The target was a cold-shock protein from Bacteroidota: MRKGTVIAYNTKIGHGIIKDTNNQKIKFHLESKEQVSRLDFVQFDIAFVNGSLRAVDVSKIHDSEVISLK

The starting design was a 93-residue helical minibinder: NPFADEKAFELAGQLMDIFALLIQGKDKEAEKVASKFFKDLAKVEERLYESENGRLLMRIFDEMMGNPNADYKELRRLAKRLRKKIEREKRNQ

Co-folded model of the target and the binder:
């Protein structure tokens, strides 16, 4: 399970971009569009989808699991 | 770069469709078109930066993704202008 920050997210289409702990940008799509917001800390897995790496199983890390300022 | 310009033209058309649907409040339809757009973009994204027109497309994309208050009417207008610019430049070559 990987961790990162949502750096872009369009809540109307449910597509976003995560920057992981190695400063790599990874795209994701959520059908439940209000599950995350920009600047949220998230955990996710990497999957190879349609010839590119995508973040899957994206979920928000709540305050009890995060001890960092933005 | 004619490859980057051709792809920017195609992707700008898909963005126009996404923006038109968002303007109408048809968010689920826009999401479906966006899923295809992202699939197509992933194939060519690095090559887009090889031309001015590809970089202009990426600026429109970045605004859609990064501005929660994006003006979709203006973005659609910009995508349309980009397509016309590419057509003009192709005719003049």

The site spanned the target's strands and adjoining loops. Target Ile13 lay against binder Leu22, Glu31, Ala34 and Met64, while binder Phe38, Phe61 and Met65 covered the strand surface around target His15, Gly16 and Ile17. Target Lys12, Lys27 and Lys33 formed salt bridges with binder Asp27, Glu45 and Glu31, respectively. All structures and outcomes here were computed, and none was tested experimentally.

## Variant 1: Charged positions

Glu31→Asp/Lys39→Leu/Glu45→Ala, all in binder helix 2, ranked far worse than the starting design. Glu31 had hydrogen-bonded to target His29 and paired with Lys33, binder Lys39 had rested against target Asn50, and binder Glu45 had paired with target Lys27. The variant could not be placed confidently, perhaps because one acid was shortened and another removed.

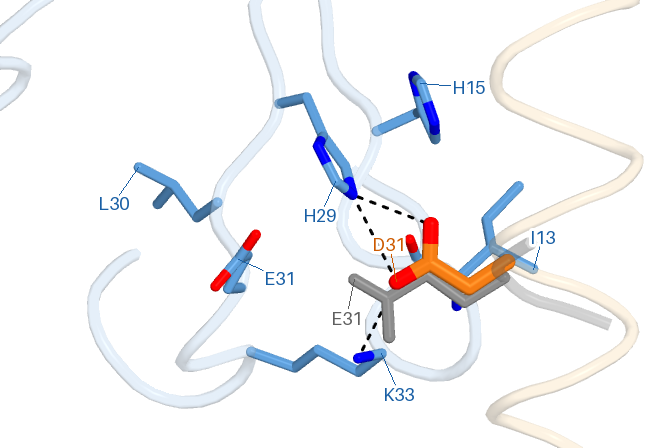
Binder Glu31→Asp near target Ile13, His29 and Lys33, with the old side chain gray, the new one orange and target residues blue. Here and below, any dashes link polar atoms that lie close in one sampled model; some don't hold up in repeat predictions, and the text doesn't count them.

## Variant 2: Tryptophan at 65

Met65→Trp in helix 3 brought a large predicted loss. Methionine had lain against target His15 and Gly16, its backbone hydrogen-bonded to that of target Tyr9. No reliable complex emerged, suggesting that a rigid indole could not fit where the flexible chain had.

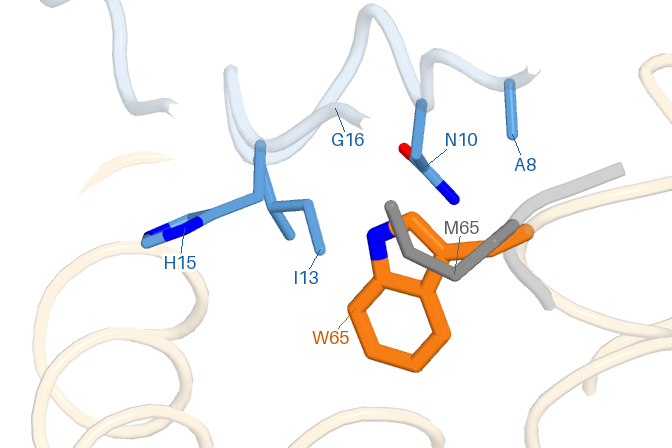
Met65→Trp, overlaid on the earlier pose, near target Asn10, His15 and Gly16.

## Variant 3: Tyrosine at 30

The calculation strongly disfavored Ala30→Tyr in helix 2. Alanine had only grazed target Ile13, yet with tyrosine the binder's placement became uncertain. There may have been too little room for a ring.

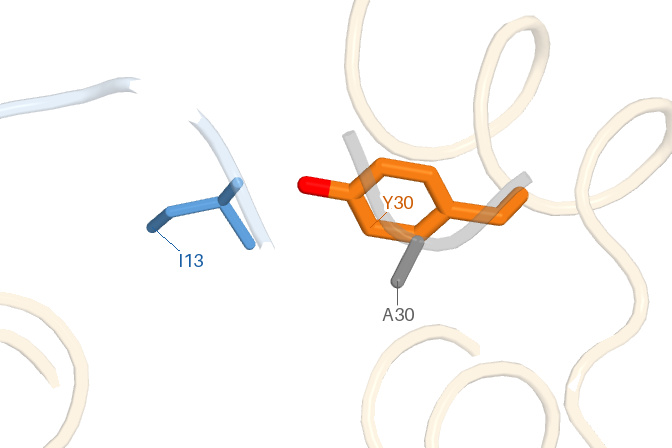
Ala30→Tyr beside target Ile13.

## Variant 4: Proline and leucine

Glu31→Pro/Phe38→Leu ranked far worse. Binder Glu31 had engaged target Ile13, His29 and Lys33, and binder Phe38 had leaned on target His15 and Lys27. Proline removes the charge and can distort a helix, while leucine lacks a flat aromatic face. Either could explain why no dependable arrangement remained.

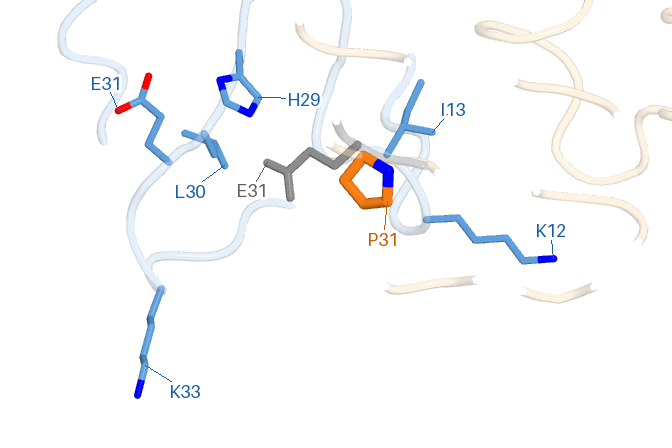
Binder Glu31→Pro near target Ile13, His29 and Lys33.

## Variant 5: Two tyrosines

Ser35→Tyr/Met64→Tyr produced a large predicted loss. The serine in helix 2 had hydrogen-bonded to target His15. The methionine in helix 3 had covered target Ile13 and bonded through its backbone to target Asn10. The docking became unclear, possibly because one or both rings crowded the site.

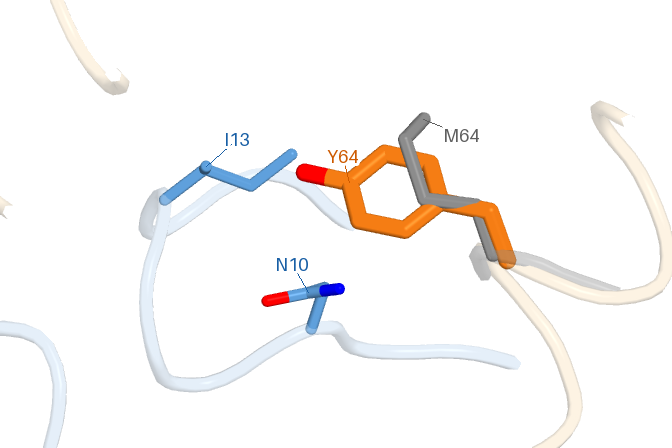
Met64→Tyr, overlaid on the earlier pose, with target Asn10 and Ile13.

## Variant 6: Along helix 2

Ala30→Ile/Ser35→Gln/Phe38→Glu was strongly disfavored. The original residues had met target Ile13, His15 and Lys27, but their replacements had no trustworthy placement. Glutamate might in principle pair with target Lys27, though it gives up aromatic packing. That cost could not be separated from the added bulk at binder positions 30 and 35.

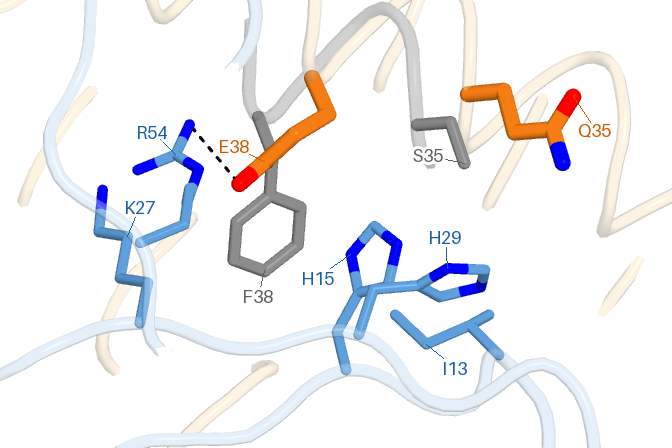
Ser35→Gln/Phe38→Glu near target His15, Lys27 and His29.

## Variant 7: Two tryptophans

With Leu22→Trp/Glu31→Trp, the design ranked far worse. The leucine in helix 1 had sat against target Lys12 and Ile13, and the glutamate had supplied polar partners for target His29 and Lys33. Crowding, the lost charge or both may have left the complex poorly defined.

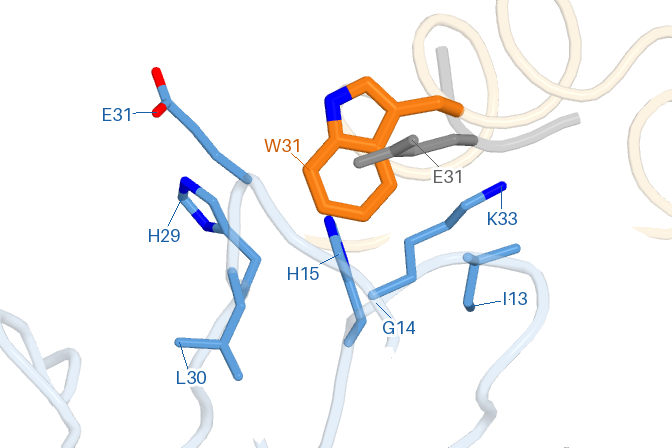
Binder Glu31→Trp near target Ile13, His15, His29 and Lys33.

## Variant 8: Serine and threonine

Asn1→Ser/Lys39→Thr brought a predicted gain and became the parent sequence, the base for further changes. Binder position 1 had no lasting target contact in either form. Lysine had rested against target Asn50, whereas threonine only brushed target Asn50 and Arg54. Removing a positive charge near that arginine may have helped, though neither change was tried alone.

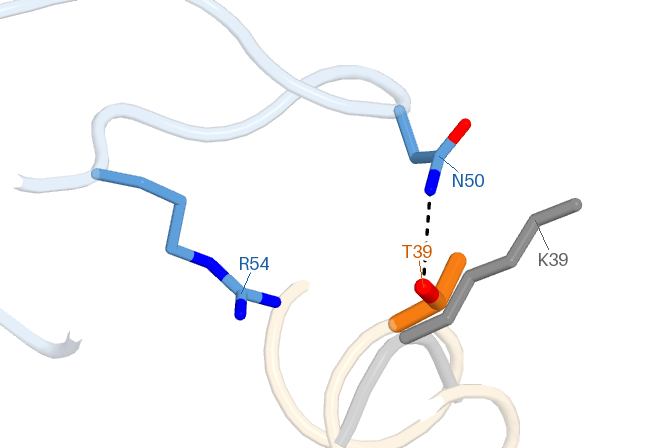
Lys39→Thr beside target Asn50 and Arg54.

## Variant 9: Glutamine and glycine

Leu22→Gln/Ala42→Gly ranked far worse than the new parent sequence. Leucine had offered a nonpolar surface to target Lys12 and Ile13, while the helix 2 alanine had lightly touched target Ser52. No convincing complex remained. A polar amide may suit target Ile13 poorly, and glycine can loosen a helix.

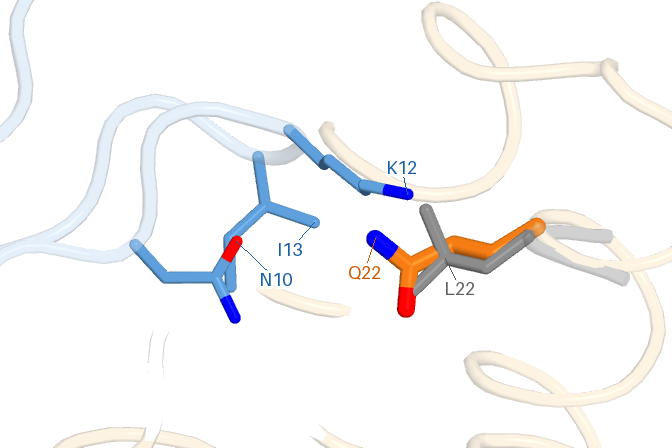
Leu22→Gln near target Asn10, Lys12 and Ile13.

## Variant 10: The methionine pair

Met64→Tyr/Met65→Trp gave a large predicted loss. Together the methionines had covered target Ile13, His15 and Gly16. As in the earlier variants carrying either ring, the binder's position was uncertain, consistent with a surface that suits flexible side chains.

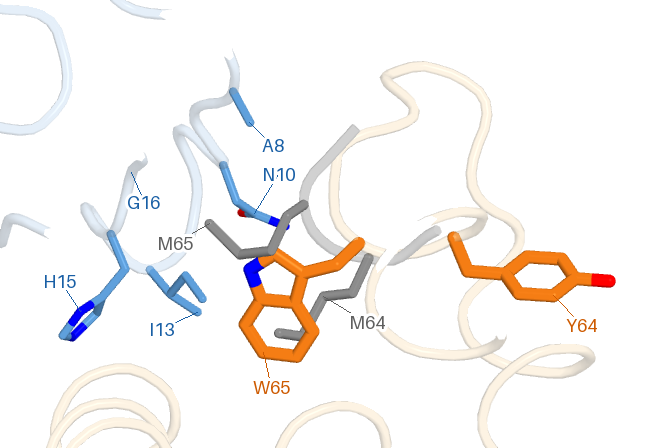
Met64→Tyr/Met65→Trp, overlaid on the earlier pose, near target Asn10, Ile13, His15 and Gly16.

## Variant 11: Asparagine at 35

Ser35→Asn was favored by the calculation and joined the parent sequence. Asparagine kept the hydrogen bond to target His15, while binder Glu31 lost its packing against target His29. The longer amide may have met His15 with better geometry, but the contacts did not clearly explain the gain.

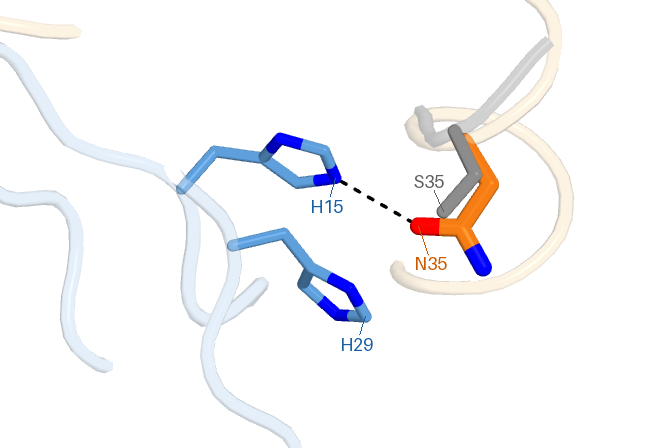
Ser35→Asn with target His15 and His29.

## Variant 12: Asparagine at 38

Phe38→Asn ranked far worse. Without the ring that had spanned target His15 and Lys27, the binder could not be docked reliably. This single change isolated the importance of position 38, where a small polar amide probably could not replace the broad packing surface.

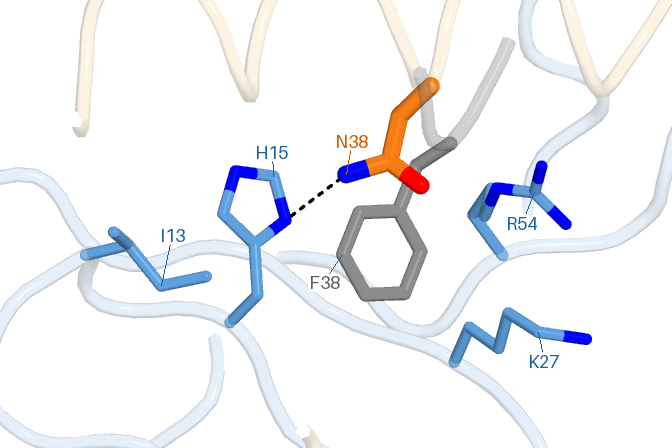
Phe38→Asn near target His15, Lys27 and Arg54.

## Variant 13: Glycine at 42

Ala42→Gly alone left the ranking about the same and was not kept. Both residues skimmed target Ser52, and binder Met65 lost its backbone hydrogen bond to target Tyr9 at no evident cost. This pointed to Leu22→Gln as the likelier problem in variant 9, although the parent sequence differed.

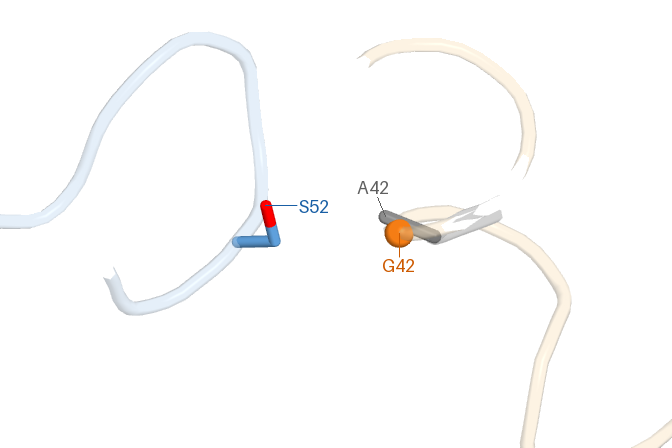
Ala42→Gly beside target Ser52.

## Variant 14: Position 30 revisited

Ala30→Tyr, now on the updated parent sequence, was again strongly disfavored. Alanine's light contact with target Ile13 gave way to an unresolved interface, reinforcing the inference that space here was tight.

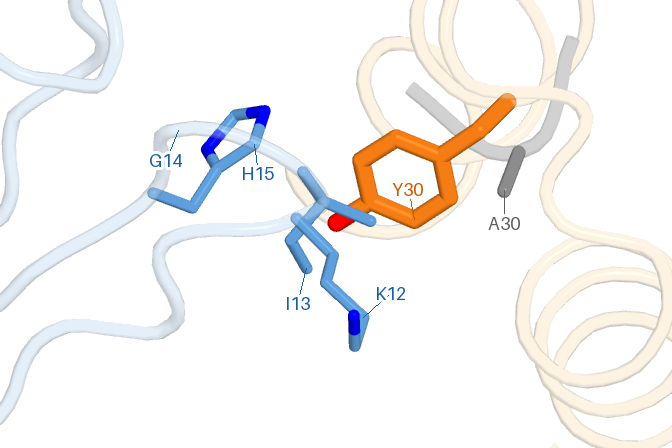
Ala30→Tyr, overlaid on the earlier pose, near target Lys12, Ile13, Gly14 and His15.

## Variant 15: Smaller side chains

Ile23→Ala/Ala42→Gly/Lys43→Val ranked better, and all three changes were carried forward. Position 23 in helix 1 had no persistent target contact before or after. In helix 2, Gly42 still grazed target Ser52, and the valine newly brushed target Asn50. Binder Phe61 gained packing against target Lys27, while binder Met65 lost its backbone bond to target Tyr9. Since glycine alone had been neutral, the gain probably involved one or both of the other changes.

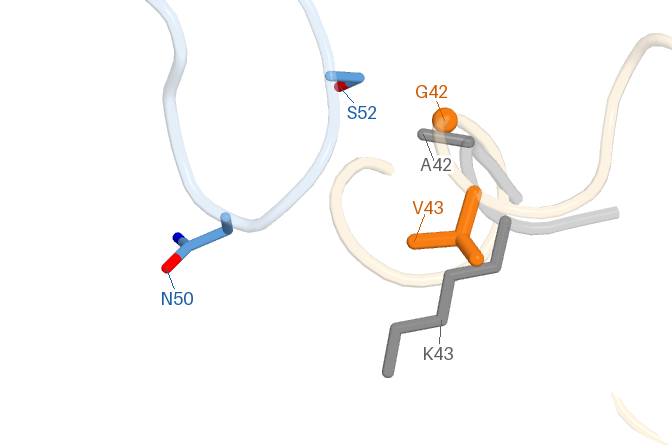
Ala42→Gly/Lys43→Val near target Asn50 and Ser52.

## Variant 16: Positions 2 and 61

Pro2→Asn/Phe61→Thr ranked about level with the parent sequence and was not adopted. Position 2 made no steady target contact either way. In helix 3, threonine gave up phenylalanine's packing against target Ile17 and Lys27. Meanwhile, binder Asn35 gained a hydrogen bond to target His29, and binder Met65 regained its backbone bond to target Tyr9.

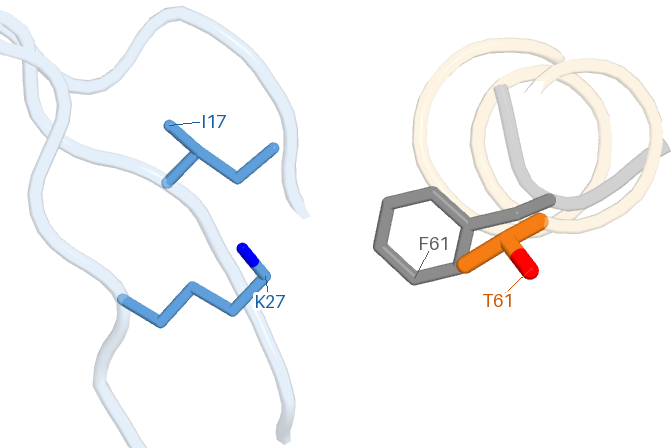
Phe61→Thr with target Ile17 and Lys27.

## Variant 17: Positions 1 and 61

Ser1→Met/Phe61→Ala caused a large predicted loss. Position 1 still had no steady target contact. Packing against target Ile17 and Lys27 vanished, and the same hydrogen bonds appeared as in variant 16, so the contacts did not explain the different outcomes. Alanine may have been too small to support the local structure, but the terminal methionine could also have contributed.

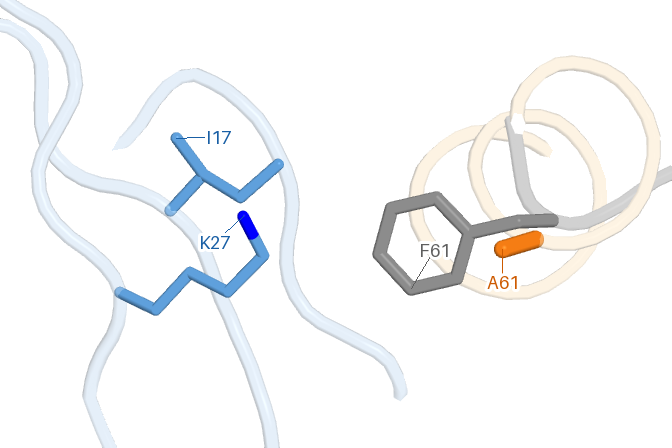
Phe61→Ala with target Ile17 and Lys27.

## Variant 18: One face of helix 2

The calculation strongly disfavored Glu31→His/Ala34→Tyr/Phe38→Asp. The glutamate had bonded to target His29 and Lys33, and the alanine had nestled against target Ile13. The phenylalanine had covered target His15 and Lys27, its backbone bonded to target Arg54. No reliable placement survived, plausibly through some mix of a lost salt bridge, crowding and lost ring packing.

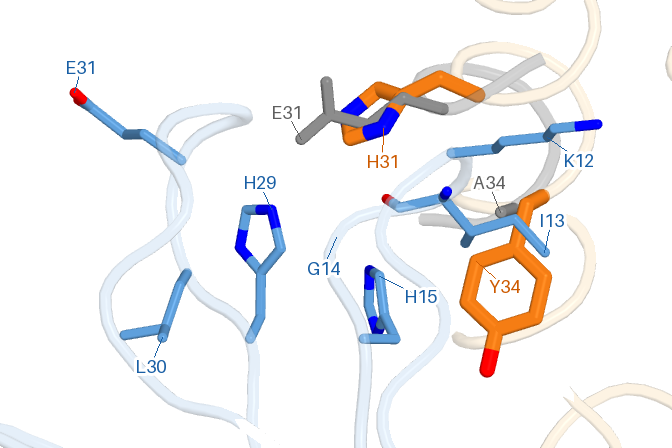
Binder Glu31→His/Ala34→Tyr near target Ile13, His15 and His29.

## Variant 19: Glutamate and tyrosine

Asp27→Glu/Phe61→Tyr ranked worse. Either acid at binder position 27, in helix 2, lay against target Lys12. Tyrosine kept the contact with target Ile17 but lost that with target Lys27. Variant 16 had lost both without penalty, so the added hydroxyl or the longer acid may instead have been responsible.

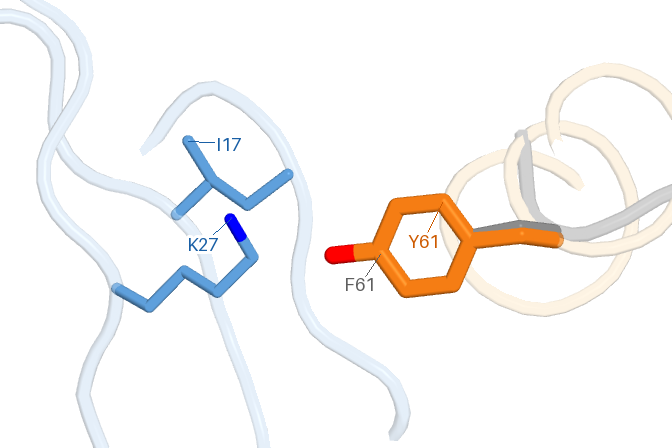
Phe61→Tyr with target Ile17 and Lys27.

## The final design

The best design was variant 15, which carried Asn1→Ser/Ile23→Ala/Ser35→Asn/Lys39→Thr/Ala42→Gly/Lys43→Val and ranked far better than the start: SPFADEKAFELAGQLMDIFALLAQGKDKEAEKVANKFFTDLGVVEERLYESENGRLLMRIFDEMMGNPNADYKELRRLAKRLRKKIEREKRNQ

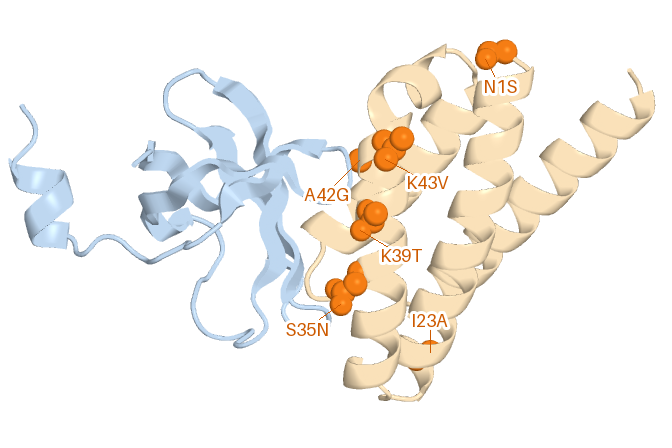
The final complex, with the target pale blue, the binder pale orange and side chains that differ from the start as orange spheres.

## What this target wants

The predictions favored a close, nonpolar fit around target Ile13, supplied by binder Leu22, Met64 and the small Ala30 and Ala34. At target His15, they favored the binder's aromatic Phe38, flexible Met65 and hydrogen-bonding Asn35. Single changes gave the clearest evidence for positions 30, 35, 38 and 65.

The favored designs also kept binder Glu31 and Glu45 opposite target Lys33 and Lys27, and binder Tyr72, never varied, hydrogen-bonded to target Asn10. Near target Asn50, swapping binder lysines 39 and 43 for smaller, uncharged residues accompanied gains. Binder Phe61 covered target Ile17, although threonine was tolerated in one variant.

The predictions argued against large rings at binder positions 30 and 65, and against a small polar residue at 38. Less directly, they disfavored rings elsewhere around target Ile13, a polar residue at binder position 22, and replacing binder Glu31.